# Reading an antibody interface on a Mth938-like domain

The target is a Mth938-like domain-containing protein from Burkholderiales, or perhaps one domain of it. The binder is an antibody Fv, a VH paired with a VL, numbered straight along each chain.

Target sequence: MKLHAERIEGTNAIARHGKDGVMVNGVQFTSSVVVPWTGLVTLWPVARFADLNTEHFAALAQHEPELILFGSGEKLRFPPASLLRTLIDRRIGFETMDTAAACRTYNVLLSEGRNVVAGLLFEH

Starting design: VH: EVKLQESGPGLVAPSQSLSITCTVSGFSLTSKILNWVRQPPGKGLEWLGMISIDGYTSYNSALKSRLSISKDNSKSQVFLKMNSLQTDDTARYYCARAQRIDGTLAIEYWGQGTSVTVSS VL: DIELTQSPASLAVSLGQRATISCRASKSVTRSWGNTLFWYQQKPGQPPKLLIYLASNRASGVPDRFWGSGSGTDFTLNIHPVEEEDAATYYCQHRYGSLYTFGAGTKLEIK

All structures and binding outcomes here are computed, not measured, so whether any design really binds is unknown.

## The site and the starting contacts

The site joins several loops to the ends of helices. Target E9, E64, E66 and E112 supply negative charge, R90, R91 and R114 supply positive charge, and W37, L40 and I92 offer greasy surface.

In the starting model, VH reaches across W37, L40, H63 and E64, while its CDR-H3 lies near E66, R90, I92 and R114. VL covers the stretch from S111 to N115. In each round, edits are made to the best design so far, called the parent.

## CDR-L1 and CDR-H3 around target R114

Problem: The edit is VL W33R/G97L. W33 packs on target E112, G113 and R114, and G97 shares a backbone hydrogen bond with target G113. What happens when one becomes charged and the other bulky?

Solution: The variant scores far below the parent, which stays. R33 now packs on target L67 and L109 and pairs with E95, while L97 keeps the backbone bond and adds contact with W37. The loss of tryptophan's broad aromatic surface over E112 to R114 is a likely reason, though G97L may share the blame.

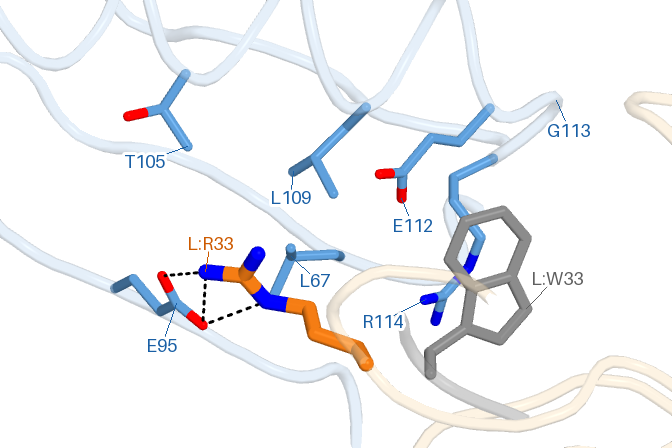
VL W33R with target L67, E95, T105, L109, E112, G113 and R114; old side chain gray, new one orange, target residues blue. Only one of the repeated predictions is pictured each time, with dashes for its possible hydrogen bonds; the text counts only contacts that most of the models share.

Problem: Next comes VH I33S/T104R. I33 packs on target W37, and T104 hydrogen-bonds to E66. Can a polar residue and a positive one take over?

Solution: This scores far below the parent, and neither edit is kept. S33 bonds to target E64 instead of covering W37, and R104 sits close to R114. Two positive charges side by side probably hurt, but the round cannot separate that from the loss of I33.

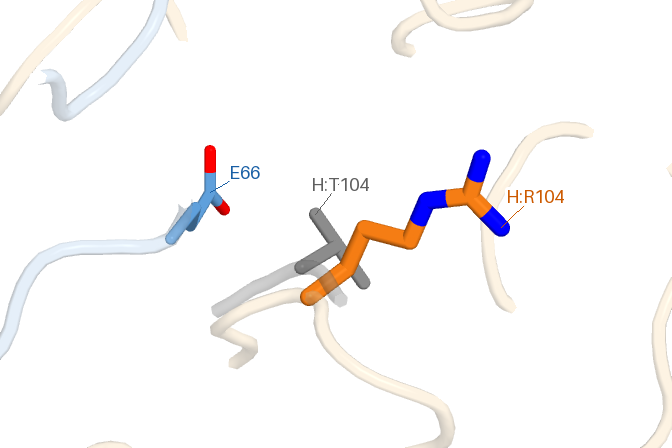
VH T104R, with target E66.

Problem: The round tests VH G103H with VL W33N. G103 makes a backbone hydrogen bond to target R114, and W33 lies over E112, G113 and R114. Do histidine and asparagine hold this corner?

Solution: The pair scores below the parent, so the parent is unchanged. H103 makes only slight contact with target E66 and R114, and N33 reaches R114 alone. Asparagine is much smaller than tryptophan, which may explain part of the drop.

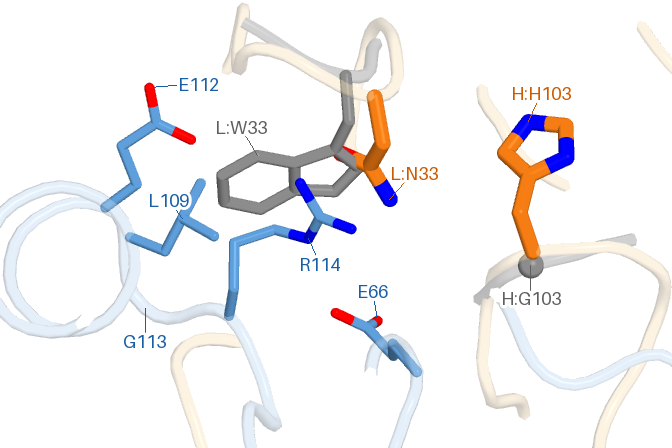
VL W33N and VH G103H, with target E66, L109, E112, G113 and R114.

## CDR-H2 over the G39, L40 and H63 surface

Problem: VH I53A/T104Y trims one side chain and enlarges another. I53 packs on target H63, and T104 hydrogen-bonds to E66. Is the trade worthwhile?

Solution: It scores level with the parent, which is retained. A53 hardly meets target Q62, while Y104 packs on R114. An uncharged aromatic seems tolerable beside that arginine, although one edit could be masking the other.

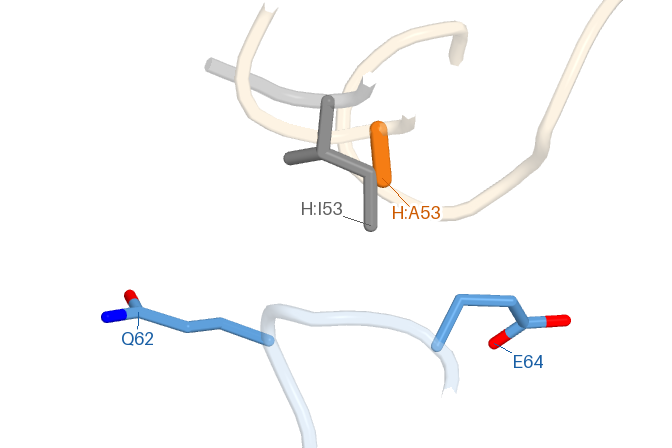
VH I53A, with target Q62 and E64; the old binder is laid onto the new pose.

Problem: Consider VH D54L/Y56W. D54 hydrogen-bonds to the backbone of target L40 and packs on it; Y56 bonds to the backbone of G10 and packs on G10 and G39. Does more greasy bulk help?

Solution: The variant scores far below the parent and is dropped. The model settles on no reliable pose, so there are no new contacts to interpret. Leucine cannot replace aspartate's polar bond, a possible factor, but the two edits cannot be told apart.

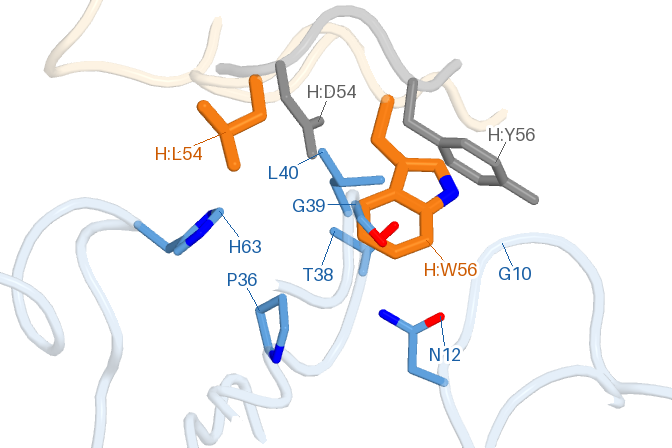
VH Y56W and D54L, with target G10, N12, P36, T38, G39, L40 and H63; the variant is laid onto the earlier design's pose.

Problem: Now VH D54K/L105S. D54 holds target L40 as before, and L105 packs on E66 and N115 while its backbone bonds to E66. What do a reversed charge and a smaller polar residue do?

Solution: They score far below the parent, which remains in place. The binder shifts on the target. K54 turns to target Q62, and S105 keeps its bonding to E66 without the packing. Losing leucine's greasy bulk may matter, as may losing D54.

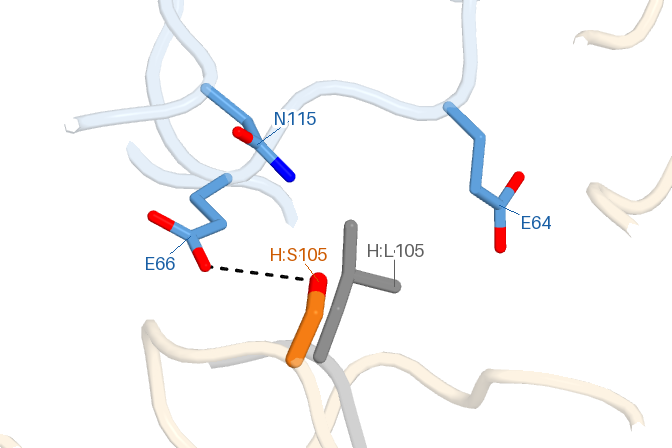
VH L105S, with target E64, E66 and N115.

Problem: VH D54S/T104K changes the same aspartate more gently. D54 bonds to and packs on target L40; T104 bonds to E66. Is a small polar residue enough at 54?

Solution: No gain appears: the design scores far below the parent, and the edits are discarded. S54 makes no steady contact with the target, and K104 packs on R114 despite the like charge. That crowding of positive charge is a plausible cost, alongside the loss of D54's contacts.

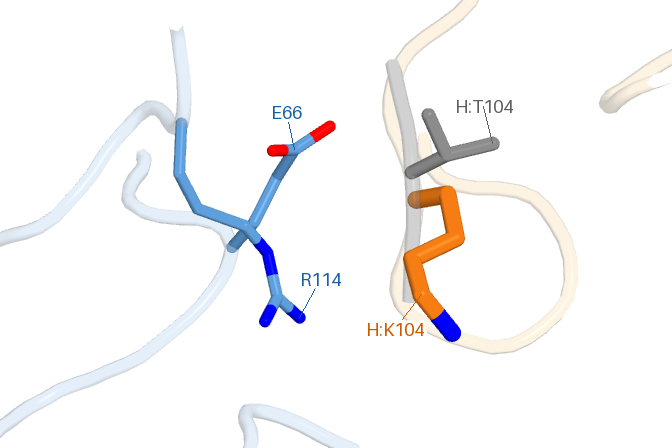
VH T104K, with target E66 and R114.

Problem: In VH S31K/I53Y, S31 only grazes target E64, while I53 packs on H63. Do a longer charged side chain and an aromatic one add grip?

Solution: The outcome is below the parent, which carries on. K31 still makes only slight contact, now with target E64 and R90, and Y53 packs on H63 much as isoleucine did. Lysine's charge near R90 could be unhelpful, but the contacts do not settle the matter.

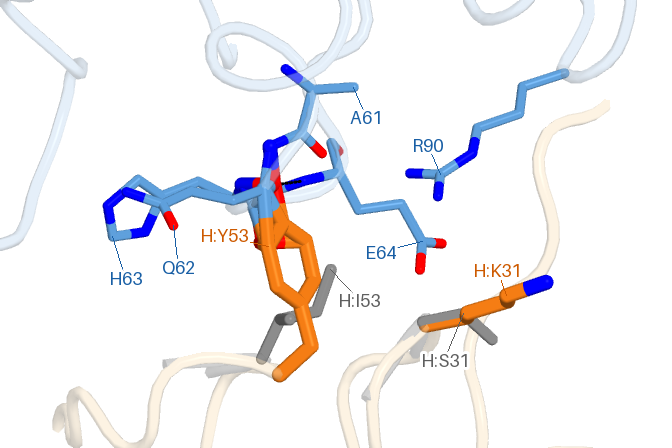
VH I53Y and S31K, with target A61, Q62, H63, E64 and R90; the old binder is laid onto the new pose.

## CDR-H2 and the light-chain loops

Problem: VH Y56V/VL Y96L removes two tyrosines. Y56 bonds to the backbone of target G10 and packs on G10 and G39; Y96 bonds to the backbone of S111 and packs on S111, E112 and G113. Are they needed?

Solution: The variant scores about even with the parent, and the parent stays. V56 packs on target G39 and L40, and L96 on I8 and G113. Greasy contact appears able to stand in for the lost polar bonds, at least when both edits are made together.

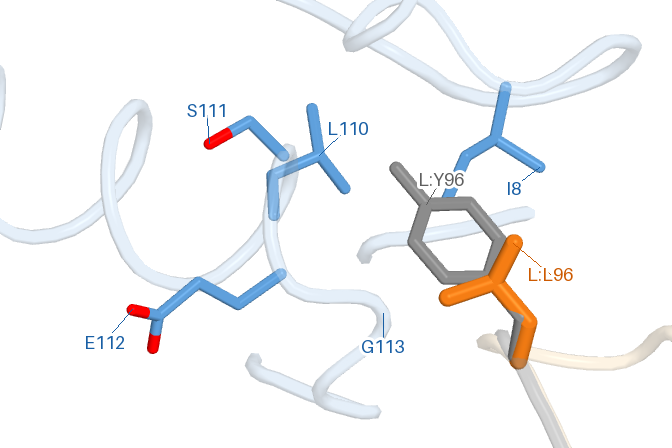
VL Y96L, with target I8, L110, S111, E112 and G113.

Problem: The next edit is VH I53E/VL R31Y. I53 packs on target H63, and R31 bonds to the backbone of E112 and packs on it. What if charge arrives at one position and leaves the other?

Solution: The result lies far below the parent, so nothing carries over. The binder takes a different pose, in which E53 has no steady target contact and Y31 packs on R91 and I92. Removing R31's positive charge from beside E112 may contribute, but I53E is just as much a suspect.

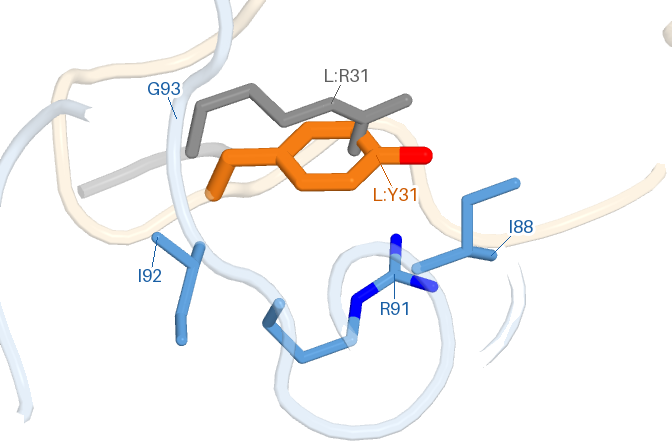
VL R31Y, with target I88, R91, I92 and G93; the old binder is laid onto the new pose.

Problem: VH S31N/Y56I pairs a modest polar change with a greasy one. S31 grazes target E64, and Y56 holds G10 and G39. Does this suit the surface?

Solution: It scores above the parent and becomes the new parent. N31 still makes slight contact, with target Q62 and E64, while I56 packs on G39 and L40. Isoleucine's greasy side chain probably suits L40, though S31N may share the credit. Nearby, the backbone of T30 now bonds to Q62, and I53 also packs on Q62.

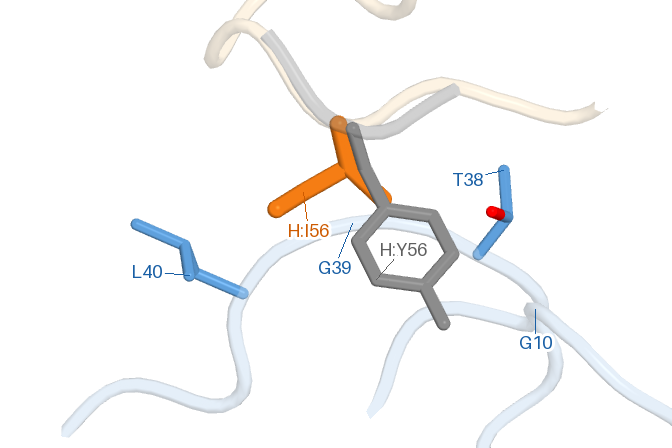
VH Y56I, with target G10, T38, G39 and L40.

## CDR-H3 between target E66 and R91

Problem: VH R100K/VL S98D comes next. R100 bonds to the backbone of target P65 and packs on I92; S98 bonds to W37. Can lysine replace arginine while aspartate replaces serine?

Solution: The pair scores far below the parent, which holds its place. No dependable pose emerges, so the contacts cannot explain the fall, and neither edit can be singled out.

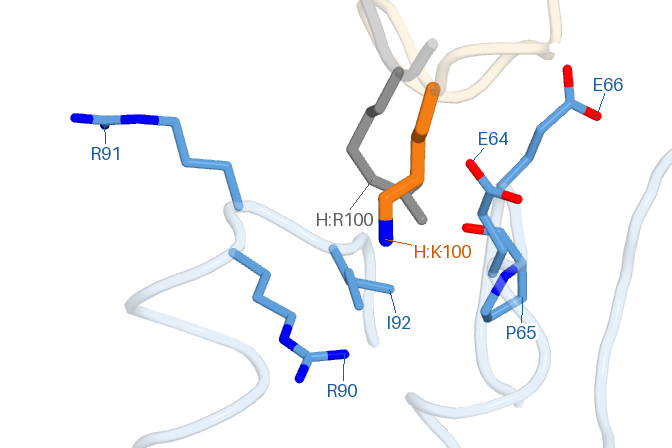
VH R100K, with target E64, P65, E66, R90, R91 and I92; the variant is laid onto the earlier design's pose.

Problem: In VH I53N/VL W33Y, I53 packs on target Q62 and H63, and W33 on E112, G113 and R114. Will a polar side chain and a smaller aromatic do?

Solution: They score far below the parent, and both edits are abandoned. N53 bonds to the backbone of target Q62 and still packs on H63, but Y33 packs only on R114. Tyrosine's smaller surface may leave E112 and G113 less covered; asparagine's polarity may also count.

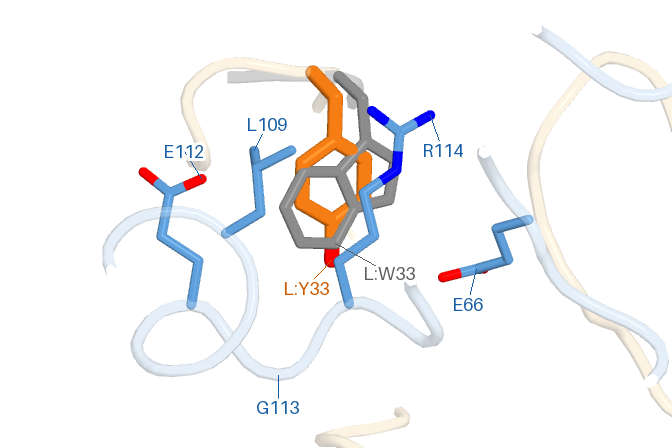
VL W33Y, with target E66, L109, E112, G113 and R114.

Problem: VH G103Q/VL R95K is the edit. In this parent's model G103 only brushes target E66 and R114, while R95 pairs with E66 and bonds to N115. What changes?

Solution: The design scores above the parent and replaces it. The backbone of Q103 bonds to target R114, and K95 keeps both the salt bridge to E66 and the bond to N115. Lysine preserves the positive charge that E66 calls for; which edit brings the gain is unresolved.

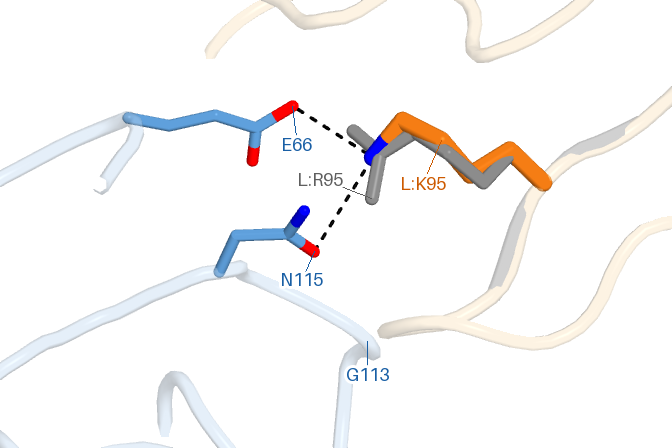
VL R95K, with target E66, G113 and N115.

Problem: VH R100N/VL G97A follows. R100 bonds to the backbone of target P65 and R91 and packs on I92; G97 shares a backbone bond with G113. Must R100 stay?

Solution: The score matches the parent's, and the parent is kept. N100 still bonds to the backbone of target P65, and A97 retains the G113 bond. VH D102 gains a salt bridge with R91, while T104 loses its bond to E66. These exchanges may roughly cancel.

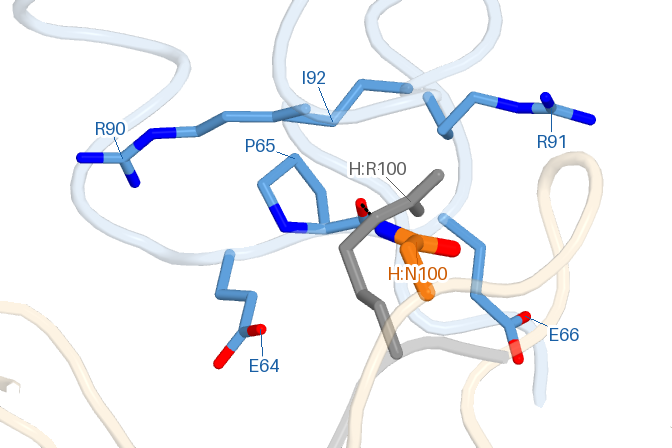
VH R100N, with target E64, P65, E66, R90, R91 and I92.

Problem: VH A98I/R100N repeats that asparagine with a different partner. A98 has no steady target contact, and R100 holds P65, R91 and I92. Does the partner matter?

Solution: Again there is no real difference in score, so the parent stands. I98 also lacks steady contact, and N100 keeps only the bond to the backbone of target P65. Q103 gains contacts with R91 and G93, which may offset what R100 gave.

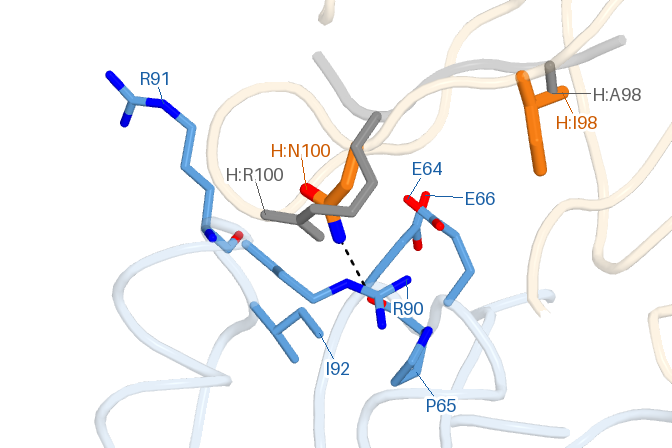
VH R100N and A98I, with target E64, P65, E66, R90, R91 and I92.

## CDR-H2 beside target T38 and L40

Problem: VH I53Y/D54S alters two neighbors. I53 packs on target Q62 and H63, and D54 bonds to the backbone of L40 and packs on it. Can tyrosine's extra bonds pay for a weaker residue 54?

Solution: They do not: the variant scores far below the parent, which is kept. Y53 bonds to the backbone of target T38 and to H63, while S54 barely meets G39 and L40. Serine lacks aspartate's charge and size, a likely part of the loss.

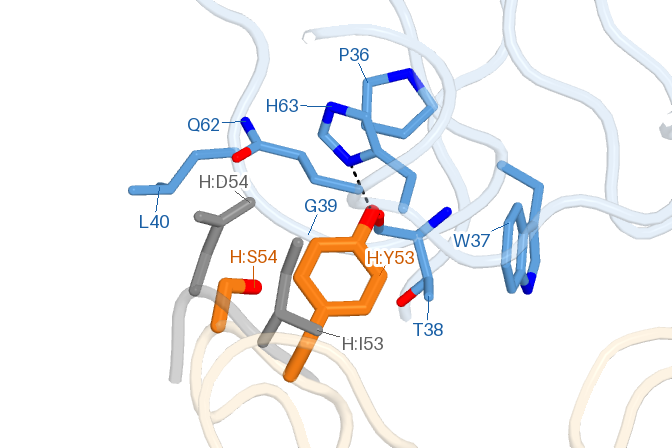
VH I53Y and D54S, with target P36, W37, T38, G39, L40, Q62 and H63.

## What this target wants from a binder

The best design overall carries VH S31N/Y56I/G103Q and VL R95K, and it scores far above the start.

Final design: VH: EVKLQESGPGLVAPSQSLSITCTVSGFSLTNKILNWVRQPPGKGLEWLGMISIDGITSYNSALKSRLSISKDNSKSQVFLKMNSLQTDDTARYYCARAQRIDQTLAIEYWGQGTSVTVSS VL: DIELTQSPASLAVSLGQRATISCRASKSVTRSWGNTLFWYQQKPGQPPKLLIYLASNRASGVPDRFWGSGSGTDFTLNIHPVEEEDAATYYCQHKYGSLYTFGAGTKLEIK

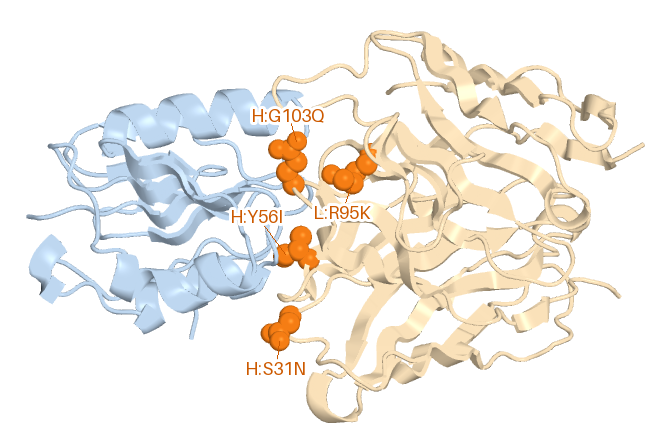
The whole final complex, target pale blue and binder pale orange, with side chains that differ from the start as orange spheres.

The predictions favor keeping aspartate at VH 54, beside target L40: leucine, lysine and serine all come with large drops, though always alongside another edit. At VH 56, a medium greasy residue looks suitable against G39 and L40. Isoleucine is the safe choice at VH 53; alanine passes once, while tyrosine, glutamate and asparagine appear only in losing pairs.

In CDR-H3, they favor avoiding positive charge at VH 104, near target R114, and keeping leucine at VH 105, beside E66 and N115. VH 103 accepts glutamine, while histidine there belongs to a losing pair. VH 100 tolerates asparagine, so the failed lysine round does not prove that arginine is essential.

On VL, they favor a broad tryptophan at 33 over E112, G113 and R114, and a positive residue at 95 to meet E66. R31 beside E112 and S98 beside W37 are best left alone, on the evidence of one mixed round each. Position 97 accepts alanine, while leucine there is doubtful. Because every round joins two edits, these remain leads to test singly, not settled rules.